# Redesigning a minibinder, swap by swap

Our target is a PepSY-like beta-lactamase inhibitor from Dyadobacter.

Target sequence: MHYRFFTIVAAALLFSLVSCRQEETRDDAPKAYYDLKGFIENQIVYLNEKKPEVSKTATLGSKRESSKTREVDWKKELELFVQADINKPSYRQSYEVIQNGPLHYEYRVKPGNDLPVAYLKIDSDSVLKQPLRVEALMRASNKVYNSEKRVVLNAVKRNNLMEVNAYDVTGYQKLIFVEKKSFSIHGEIGL

Starting binder: QYYPAFFFGLTEEQQKKFLKLAAKYLAKADGGGDDDIDDLAEDIRSFYKEAEDNNFLYNIFFSQ

A model of the two together, with the target as the first chain:
């Protein structure tokens, strides 16, 4: 058990510190929604072990960059997909369940709730019953900025395992006194 | 709730600086001196322009 640098990192640290300081993480309660965090965390471990080459393309407004690398911190790379998980105690009654398995999951924030995940949709492989595609719409808004981003993760079944092979983040950010900037990030994982 | 690199192309240090400038602006917007408000708005614009110019595409949430 280790304290982390979560106290050093901005507002996210307060949430993480609460989790870390409760060393005995007793969050064993049944999940009300699909356990997306569990799936993504398993993929992070796998990708950090495999160290595959990733082809990344990013745009910001009219600027575009591409790169290939094996030097990826997958915990950071896939963090938005961890944050798309809606299994938080405070969210339990805030999401409408449109579909809850066995292979397709769709959840939408109920009207009148201002939560970061507007919807989460998961389509699963029929054999492994794990995600082939994850899609979420994530929003943040306050007096100094607003943003909206659509996150998509794709996986394939290979050798009786699910392997993430592509991910996308598209959206915009508007900062106070700055022009709105549209952005996109696409990662292709060479497994 | 702020994610690392959530402000597109900003490092965590740059995000903290932006939030500090924006907080000063909001605190003064309620009737502070007009010159102070305009200066803070220009500081925010200038800060973002510098961040945009400094290789910031790779500082989206994947590099931090």
């Amino acid at each position: 058990m280790h304290y982390r640098f979560f106290t050093i990192v901005a507002a996210a640290l307060l949430f993480s510190l609460v989790s870390c300081r409760q060393e005995e993480t007793r969050d064993d309660a049944p999940k009300a929604y699909y356990d997306l965090k569990g799936f993504i965390e398993n993929q992070i471990v796998y990708l950090n072990e495999k160290k595959p080459e990733v082809s990344k393309t990013a745009t910001l407004g009219s600027k575009r960059e591409s790169s290939k690398t094996r030097e990826v911190d997958w915990k950071k790379e896939l963090e938005l997909f961890v944050q798309a998980d809606i299994n938080k105690p405070s969210y339990r009654q805030s999401y409408e369940v449109i579909q809850n398995g066995p292979l397709h999951y769709e959840y939408r924030v109920k009207p009148g709730n201002d939560l970061p995940v507007a919807y989460l949709k998961i389509d699963s492989d029929s054999v492994l019953k794990q995600p082939l595609r994850v899609e979420a719409l994530m929003r943040a808004s306050n007096k100094v900025y607003n943003s909206e981003k659509r996150v998509v993760l794709n996986a394939v079944k290979r050798n009786n395992l699910m392997e993430v092979n592509a991910y996308d983040v598209t959206g915009y950010q508007k900062l106070i006194f700055v022009e709105k900037k549209s952005f996109s990030i696409h990662g292709e994982i060479g497994l | 709730q702020y994610y690392p690199a959530f402000f597109f192309g900003l490092t965590e240090e740059q995000q903290k600086k932006f939030l500090k400038l924006a907080a000063k602006y909001l605190a003064k917007a309620d009737g502070g001196g007009d010159d102070d408000i305009d200066d803070l708005a220009e500081d925010i614009r200038s800060f973002y322009k510098e961040a945009e110019d400094n290789n910031f595409l790779y500082n989206i949430f994947f590099s931090q």

Every structure and outcome here is a computed prediction, and none is measured.

## Design 1

We begin with binder Leu26 to Phe, and the predicted outcome is a loss of binding. In the first helix, leucine rests against target Lys143 and Val144. The variant cannot be placed reliably, so we can only suspect that the ring fits less well. The starting binder remains our template, the best design so far.

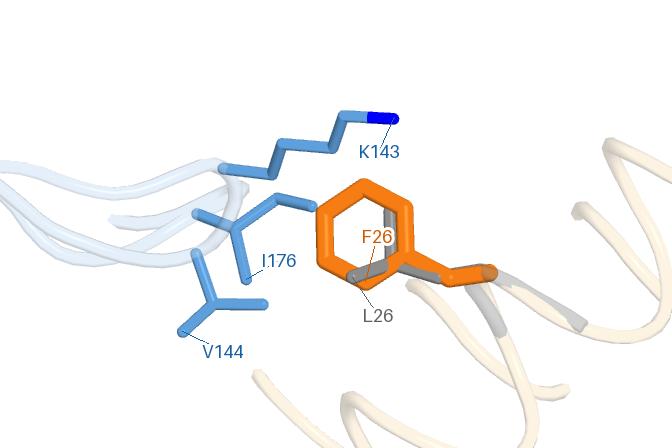
Leu26 to Phe, overlaid on the earlier pose, with the old side chain gray, the new one orange, and target Lys143, Val144 and Ile176 blue. Throughout, dashed lines are the polar contacts of just the one model drawn; the discussion ignores those that don't recur across predictions.

## Design 2

Introduced into the template together, Tyr3 to Pro, Phe8 to Ile and Phe61 to Leu produce a predicted gain in binding.

The binder shifts, though Pro3 keeps the contact with target Gln83. In the same loop, Ile8 retains target Phe183 and a backbone hydrogen bond to Gln173, while trading Leu60 for Lys149 and Ile185. In the second helix, Leu61 leaves target Ile185 for Lys56, Glu65, Ser66 and Ser67, its backbone hydrogen-bonding to Lys56. Smaller hydrophobic side chains may settle better against these strands, but no swap earns the credit alone. All three enter the template.

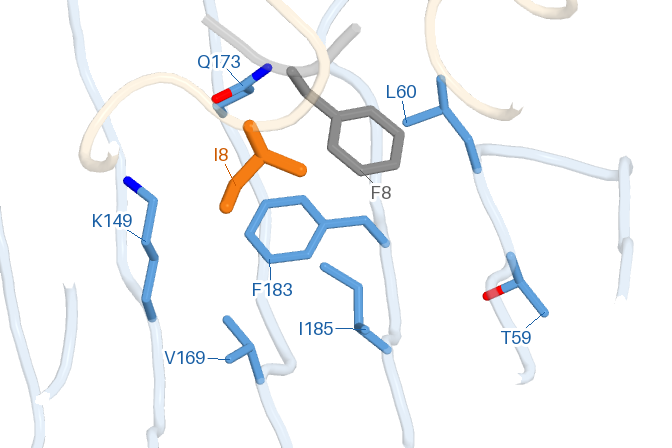
Phe8 to Ile, with target residues including Lys149, Gln173, Phe183 and Ile185.

## Design 3

The computed binding call for Ile8 to Phe with Tyr48 to Phe is a large loss. In the template, Ile8 sits against the target's strands, and Tyr48, in the second helix, meets target Leu175 and Val178. The variant has no trustworthy placement, so we cannot separate the restored ring from the missing hydroxyl. We keep neither swap.

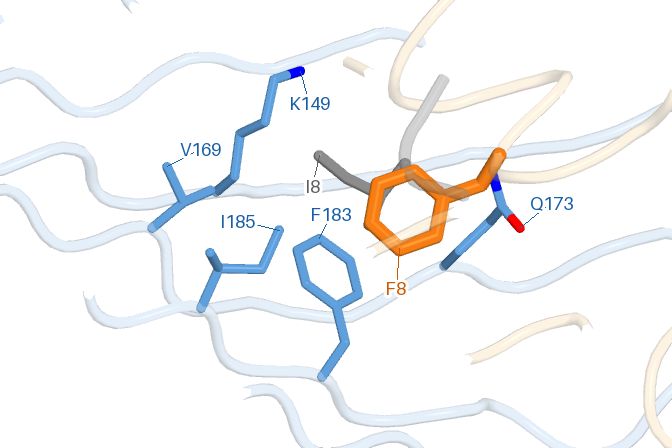
Ile8 to Phe beside target Lys149, Val169, Gln173, Phe183 and Ile185.

## Design 4

What does Leu57 to Ser do to predicted binding? It strengthens it. This second-helix leucine lies across target Ala58, Thr59, Leu60, Lys63 and Glu65, whereas serine only grazes Glu65. But the binder repositions: among other changes, its Phe56 reaches target Lys63 and its Tyr2 reaches target Val144. Perhaps a small side chain lets the helix seat better. Ser57 joins the template.

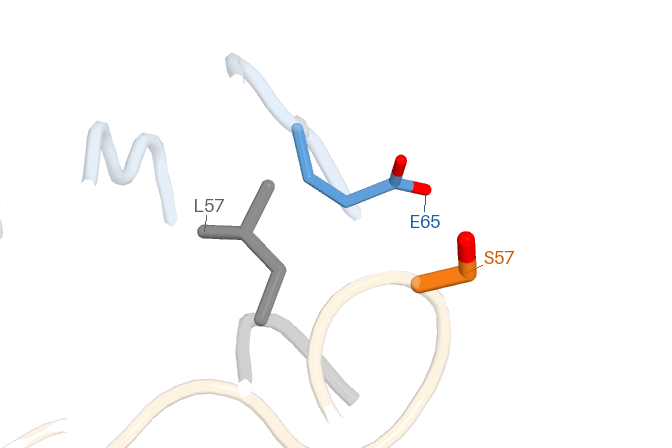
Leu57 to Ser near target Glu65, with the old binder overlaid on the new pose.

## Design 5

With Ser57 to Thr and Ile60 to Asp applied, binding is expected to be reduced. Threonine skims target Glu65 just as serine does. Further along the helix, Ile60 touches target Lys56, Ala58 and Glu65, while aspartate finds no lasting partner. A negative charge near that glutamate is a plausible problem, although the swaps are not separated. The template stands.

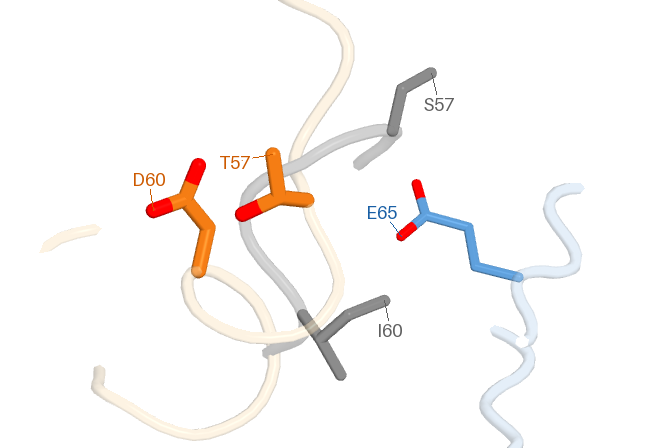
Ile60 to Asp and Ser57 to Thr near target Glu65, with the old binder superimposed.

## Design 6

The modelled outcome of Ala5 to Gly with Ser63 to Ile is a gain in binding. Both are loop positions. Gly5 gives up target Tyr145, and Ile63 exchanges a hydrogen bond to target Glu77 for glancing contacts. Meanwhile, binder Phe6 gains target Tyr145, and binder Pro3 gains target Glu79 and Gln83. Glycine's flexibility may help its neighbours settle, though either swap could be responsible. We carry both forward.

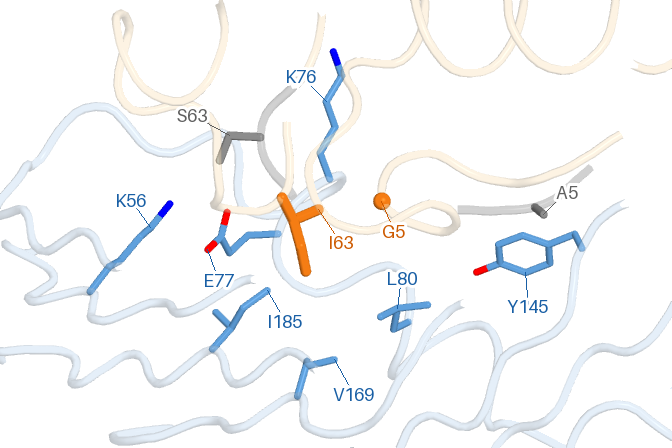
Ser63 to Ile and Ala5 to Gly, with target residues including Lys76, Glu77, Leu80 and Tyr145.

## Design 7

Introduced into the first helix, Glu12 to Ala and Phe18 to Tyr produce no real change in predicted binding. Ala12 loses only a faint touch on target Lys76. Tyr18 keeps phenylalanine's contacts with target Val144, Leu175 and Ile176, and adds hydrogen bonds to the backbones of Val144 and Ile176. Those bonds may merely repay the cost of taking a hydroxyl out of water. The template is unchanged.

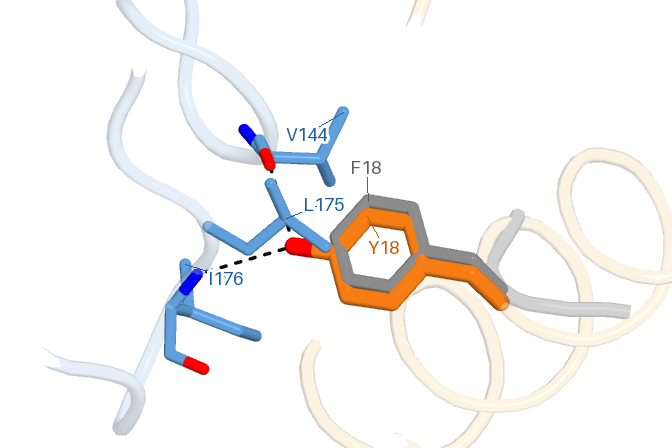
Phe18 to Tyr among target Val144, Leu175 and Ile176.

## Design 8

For Phe18 to Tyr, Leu26 to Phe and Phe62 to Ile, the predicted binding call is a large loss. Tyr18 hydrogen-bonds to the backbone of target Ile176. Phe26 keeps target Lys143 and Val144 and adds Ile176, while in the binder's tail, Ile62 loses target Lys56. The contacts do not explain so large a drop, but Phe26 is a suspect because it also loses on its own. We discard all three.

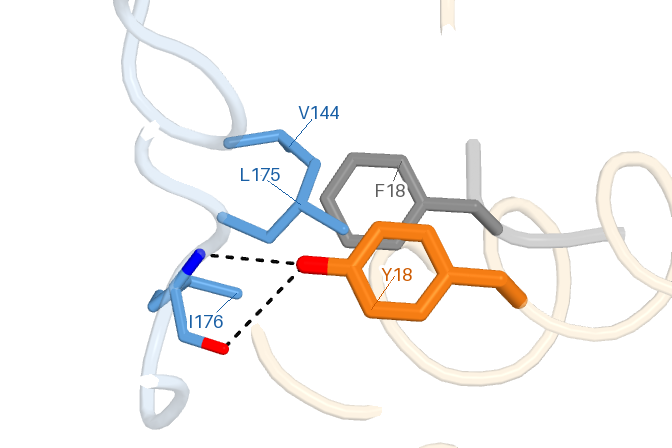
Phe18 to Tyr in this design, with target Val144, Leu175 and Ile176.

## Design 9

What Ala41 to Ile, Glu52 to Ile and Ile63 to Lys do to modelled binding is weaken it. Position 41 still meets target Phe177, and position 63 still brushes target Lys76 and Glu77. The clearest change is in the second helix, where Glu52 had a salt bridge to target Lys181 and a contact with the target's Lys63. Isoleucine offers no charge to either, which may explain the loss. We stay with the template.

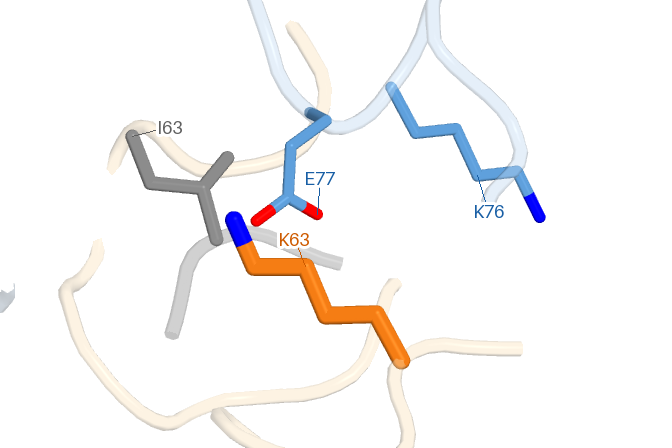
Ile63 to Lys near target Lys76 and Glu77, with the old binder superimposed.

## Design 10

With Tyr2 to Asn applied, binding is predicted to fall. This loop tyrosine hydrogen-bonds to target Asn142, and the shorter asparagine makes no consistent contact. The binder also moves, pulling its Pro3 off target Glu79 and Gln83 and its Phe6 off target Tyr145. Tyrosine's reach may help position the loop, and Tyr2 stays.

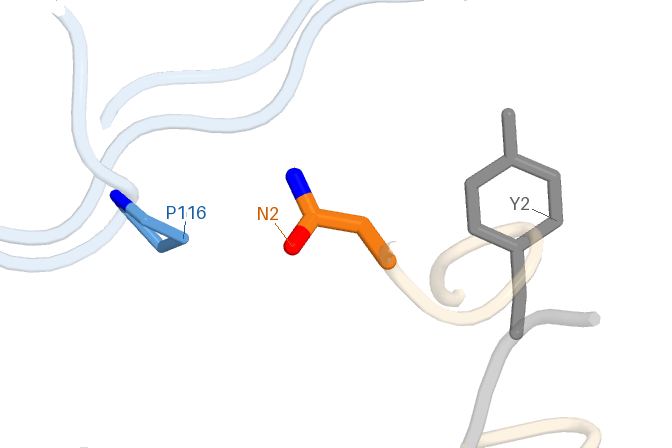
Tyr2 to Asn near target Pro116, with the old binder overlaid on the new pose.

## Design 11

The computed outcome of Ile44 to Thr with Arg45 to Asn is a large loss of binding. Both original side chains press on target Phe177 from the second helix. Threonine still touches it, but is smaller and more polar. Asparagine preserves the hydrogen bond to its backbone but loses arginine's packing. That suggests the ring needs a nonpolar covering, which arginine's long stem can help supply. Neither swap is kept.

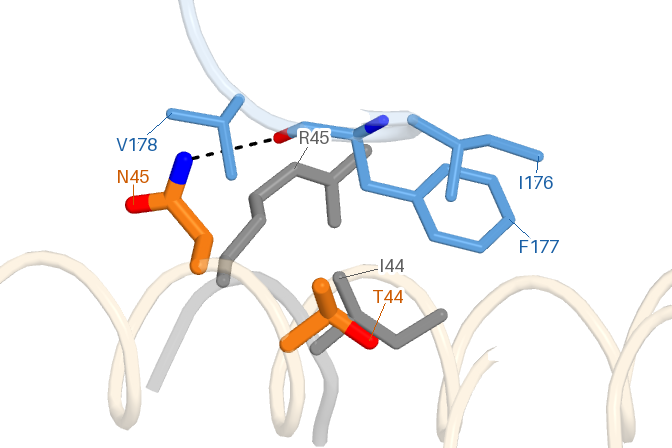
Ile44 to Thr and Arg45 to Asn beside target Ile176, Phe177 and Val178.

## Design 12

Introduced into the template, Gly33 to Asp, Asn55 to Ser and Phe62 to Arg produce a modelled gain in binding. Loop position 33 has no stable target partner either way, and Ser55 drops a faint contact with target Glu65. Where Phe62 leans on target Lys56, arginine only skims Lys56 and Glu71.

These contacts do not explain the gain. It may be indirect, since binder Ile8 picks up target Leu60 and binder Ile60 picks up target Glu65. All three swaps go forward.

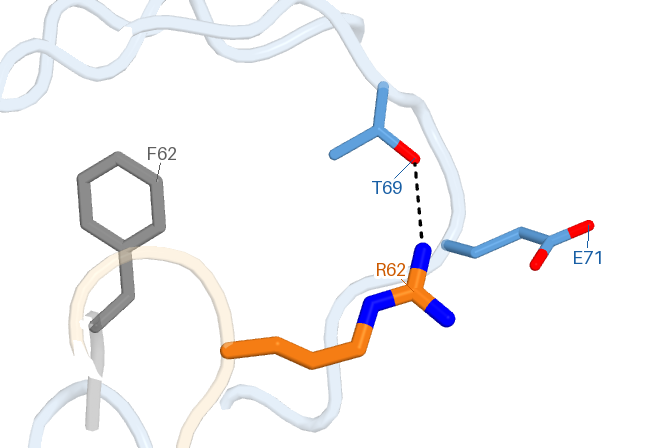
Phe62 to Arg near target Thr69 and Glu71, with the old binder superimposed.

## Design 13

The predicted binding call for Tyr25 to Phe with Ile60 to Asp is a large loss. In the first helix, either ring at position 25 contacts target Ile176 and Phe177. Asp60, however, abandons target Ala58, Thr59, Leu60 and Glu65 for a passing touch on Lys76, and the binder shifts. Aspartate here has now appeared in two losing designs, which points to a need for a hydrophobic side chain without proving it. The template holds.

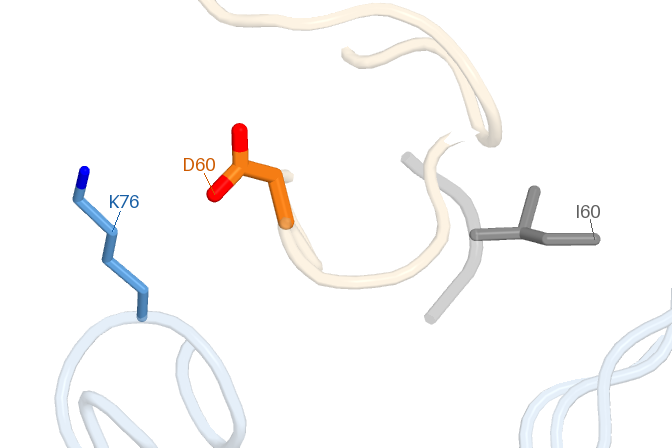
Ile60 to Asp near target Lys76, with the old binder overlaid on the new pose.

## Design 14

What do Pro3 to Lys and Tyr48 to Leu do to computed binding? They weaken it. Lysine makes only marginal contact with target Glu79 and Gln83, despite its complementary charge to the glutamate. Leu48 keeps target Leu175 and Val178 but loses Lys181. Proline's rigidity, tyrosine's reach or both may matter, and we retain both residues.

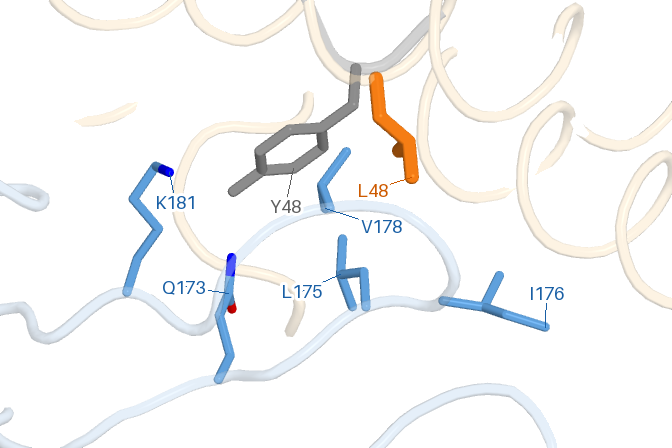
Tyr48 to Leu among target Gln173, Leu175, Ile176, Val178 and Lys181.

## Design 15

With Ile8 to Trp, Tyr48 to Ser and Leu61 to His applied, binding is expected to drop sharply. The original residues hold separate patches, around target Phe183, Leu175 and Lys56 respectively. The variant's position is too uncertain to read. Tryptophan may be too bulky, serine too small or histidine too polar, and none is carried forward.

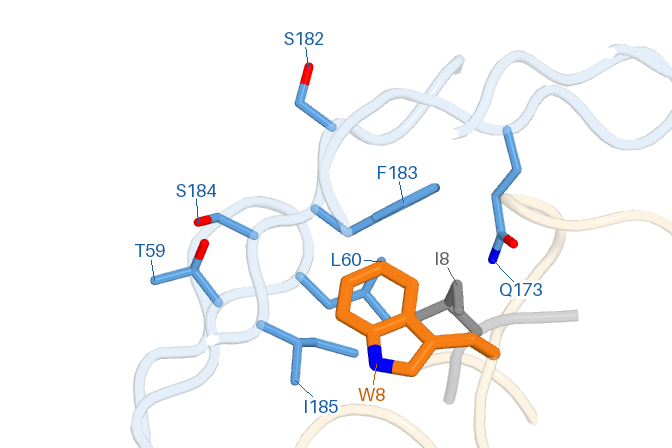
Ile8 to Trp, overlaid on the earlier pose, with target residues including Leu60, Gln173, Phe183 and Ile185.

## Design 16

The predicted outcome of Phe6 to Lys with Ile63 to Pro is a loss of binding. Lys6 keeps the backbone hydrogen bond to target Lys149 but loses the ring's contact with target Tyr145. At the other end, Ile63 now rests on target Lys76 and Glu77, whereas proline hardly reaches Glu71. Lost packing at either end could account for the result. The template stays.

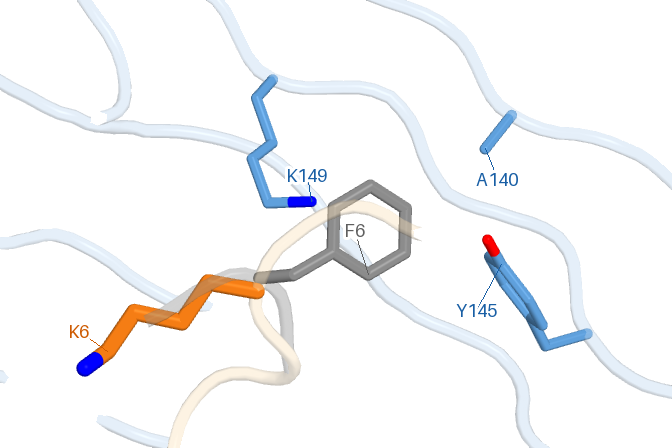
Phe6 to Lys beside target Ala140, Tyr145 and Lys149.

## Design 17

Introduced into the template, Leu10 to Phe produces essentially no change in modelled binding. The larger loop residue turns a light touch on target Leu175 into a firm contact. Elsewhere, binder Tyr2 gains target Asn142 and binder Ile60 gains target Lys63, while binder Leu61 loses packing against target Lys56. Extra contact need not mean a better design, and we keep Leu10.

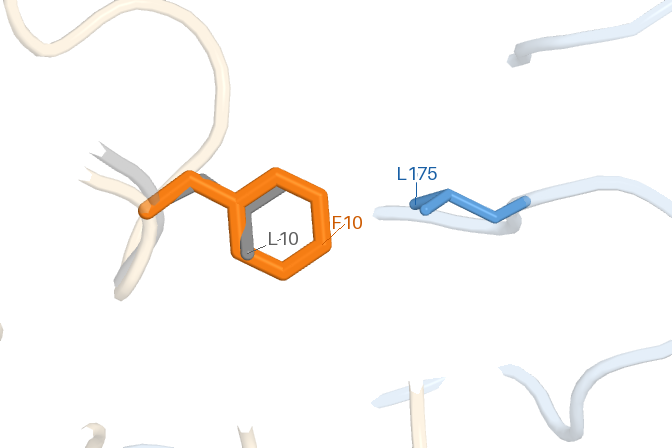
Leu10 to Phe next to target Leu175.

## Design 18

The computed binding call for Thr11 to Ser with Asp36 to Glu is a gain. Neither loop position 11 nor second-helix position 36 holds a target contact, before or after. Binder Ile60 gains target Lys63, but it does so in Design 17 without net benefit, so the contacts leave this unexplained. Glutamate's greater helix preference might steady the binder. Both swaps are kept.

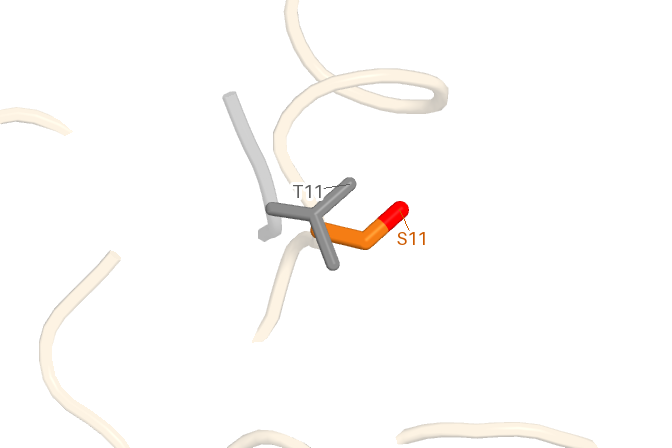
Thr11 to Ser, with no target residue close enough to draw.

## What this target wants

Design 18 is our best overall, with a confidently modelled interface and predicted binding far better than at the start.

Final binder: QYPPGFFIGLSEEQQKKFLKLAAKYLAKADGGDDDEIDDLAEDIRSFYKEAEDNSFSYNILRIQ

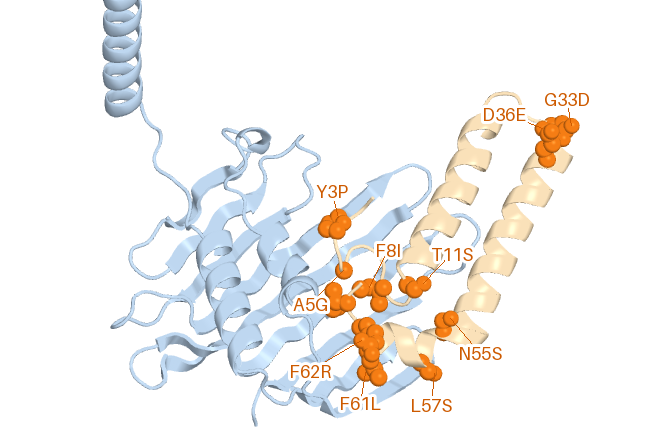
The final complex, with the target pale blue, the binder pale orange and side chains that differ from the start as orange spheres.

The predictions favor hydrophobic cover for two target loops. Binder Phe18, Ala22 and Leu26 gather around target Val144, while binder Tyr25, Ala41, Ile44 and Arg45 surround target Phe177. Nearby, they favor tyrosine at binder position 48, spanning target Leu175, Val178 and Lys181, and an acidic residue at 52 to pair with that lysine.

In the binder's opening loop, they favor proline at 3, an aromatic ring at 6 against target Tyr145, and a compact, branched isoleucine at 8 against target Phe183 and Ile185. Backbone hydrogen bonds from positions 6 and 8 help anchor this loop. At the end of the second helix, they favor a small Ser57, which now hydrogen-bonds to target Glu65, followed by aliphatic Ile60 and Leu61 against the target's strands.

On their own, phenylalanine at binder position 26 and asparagine at 2 are disfavored. With less certainty, because the swaps come in groups, the predictions also steer us away from large rings at 8, charge at 6 or 60, a hydrophobic residue at 52, and smaller side chains at 44, 45 and 48.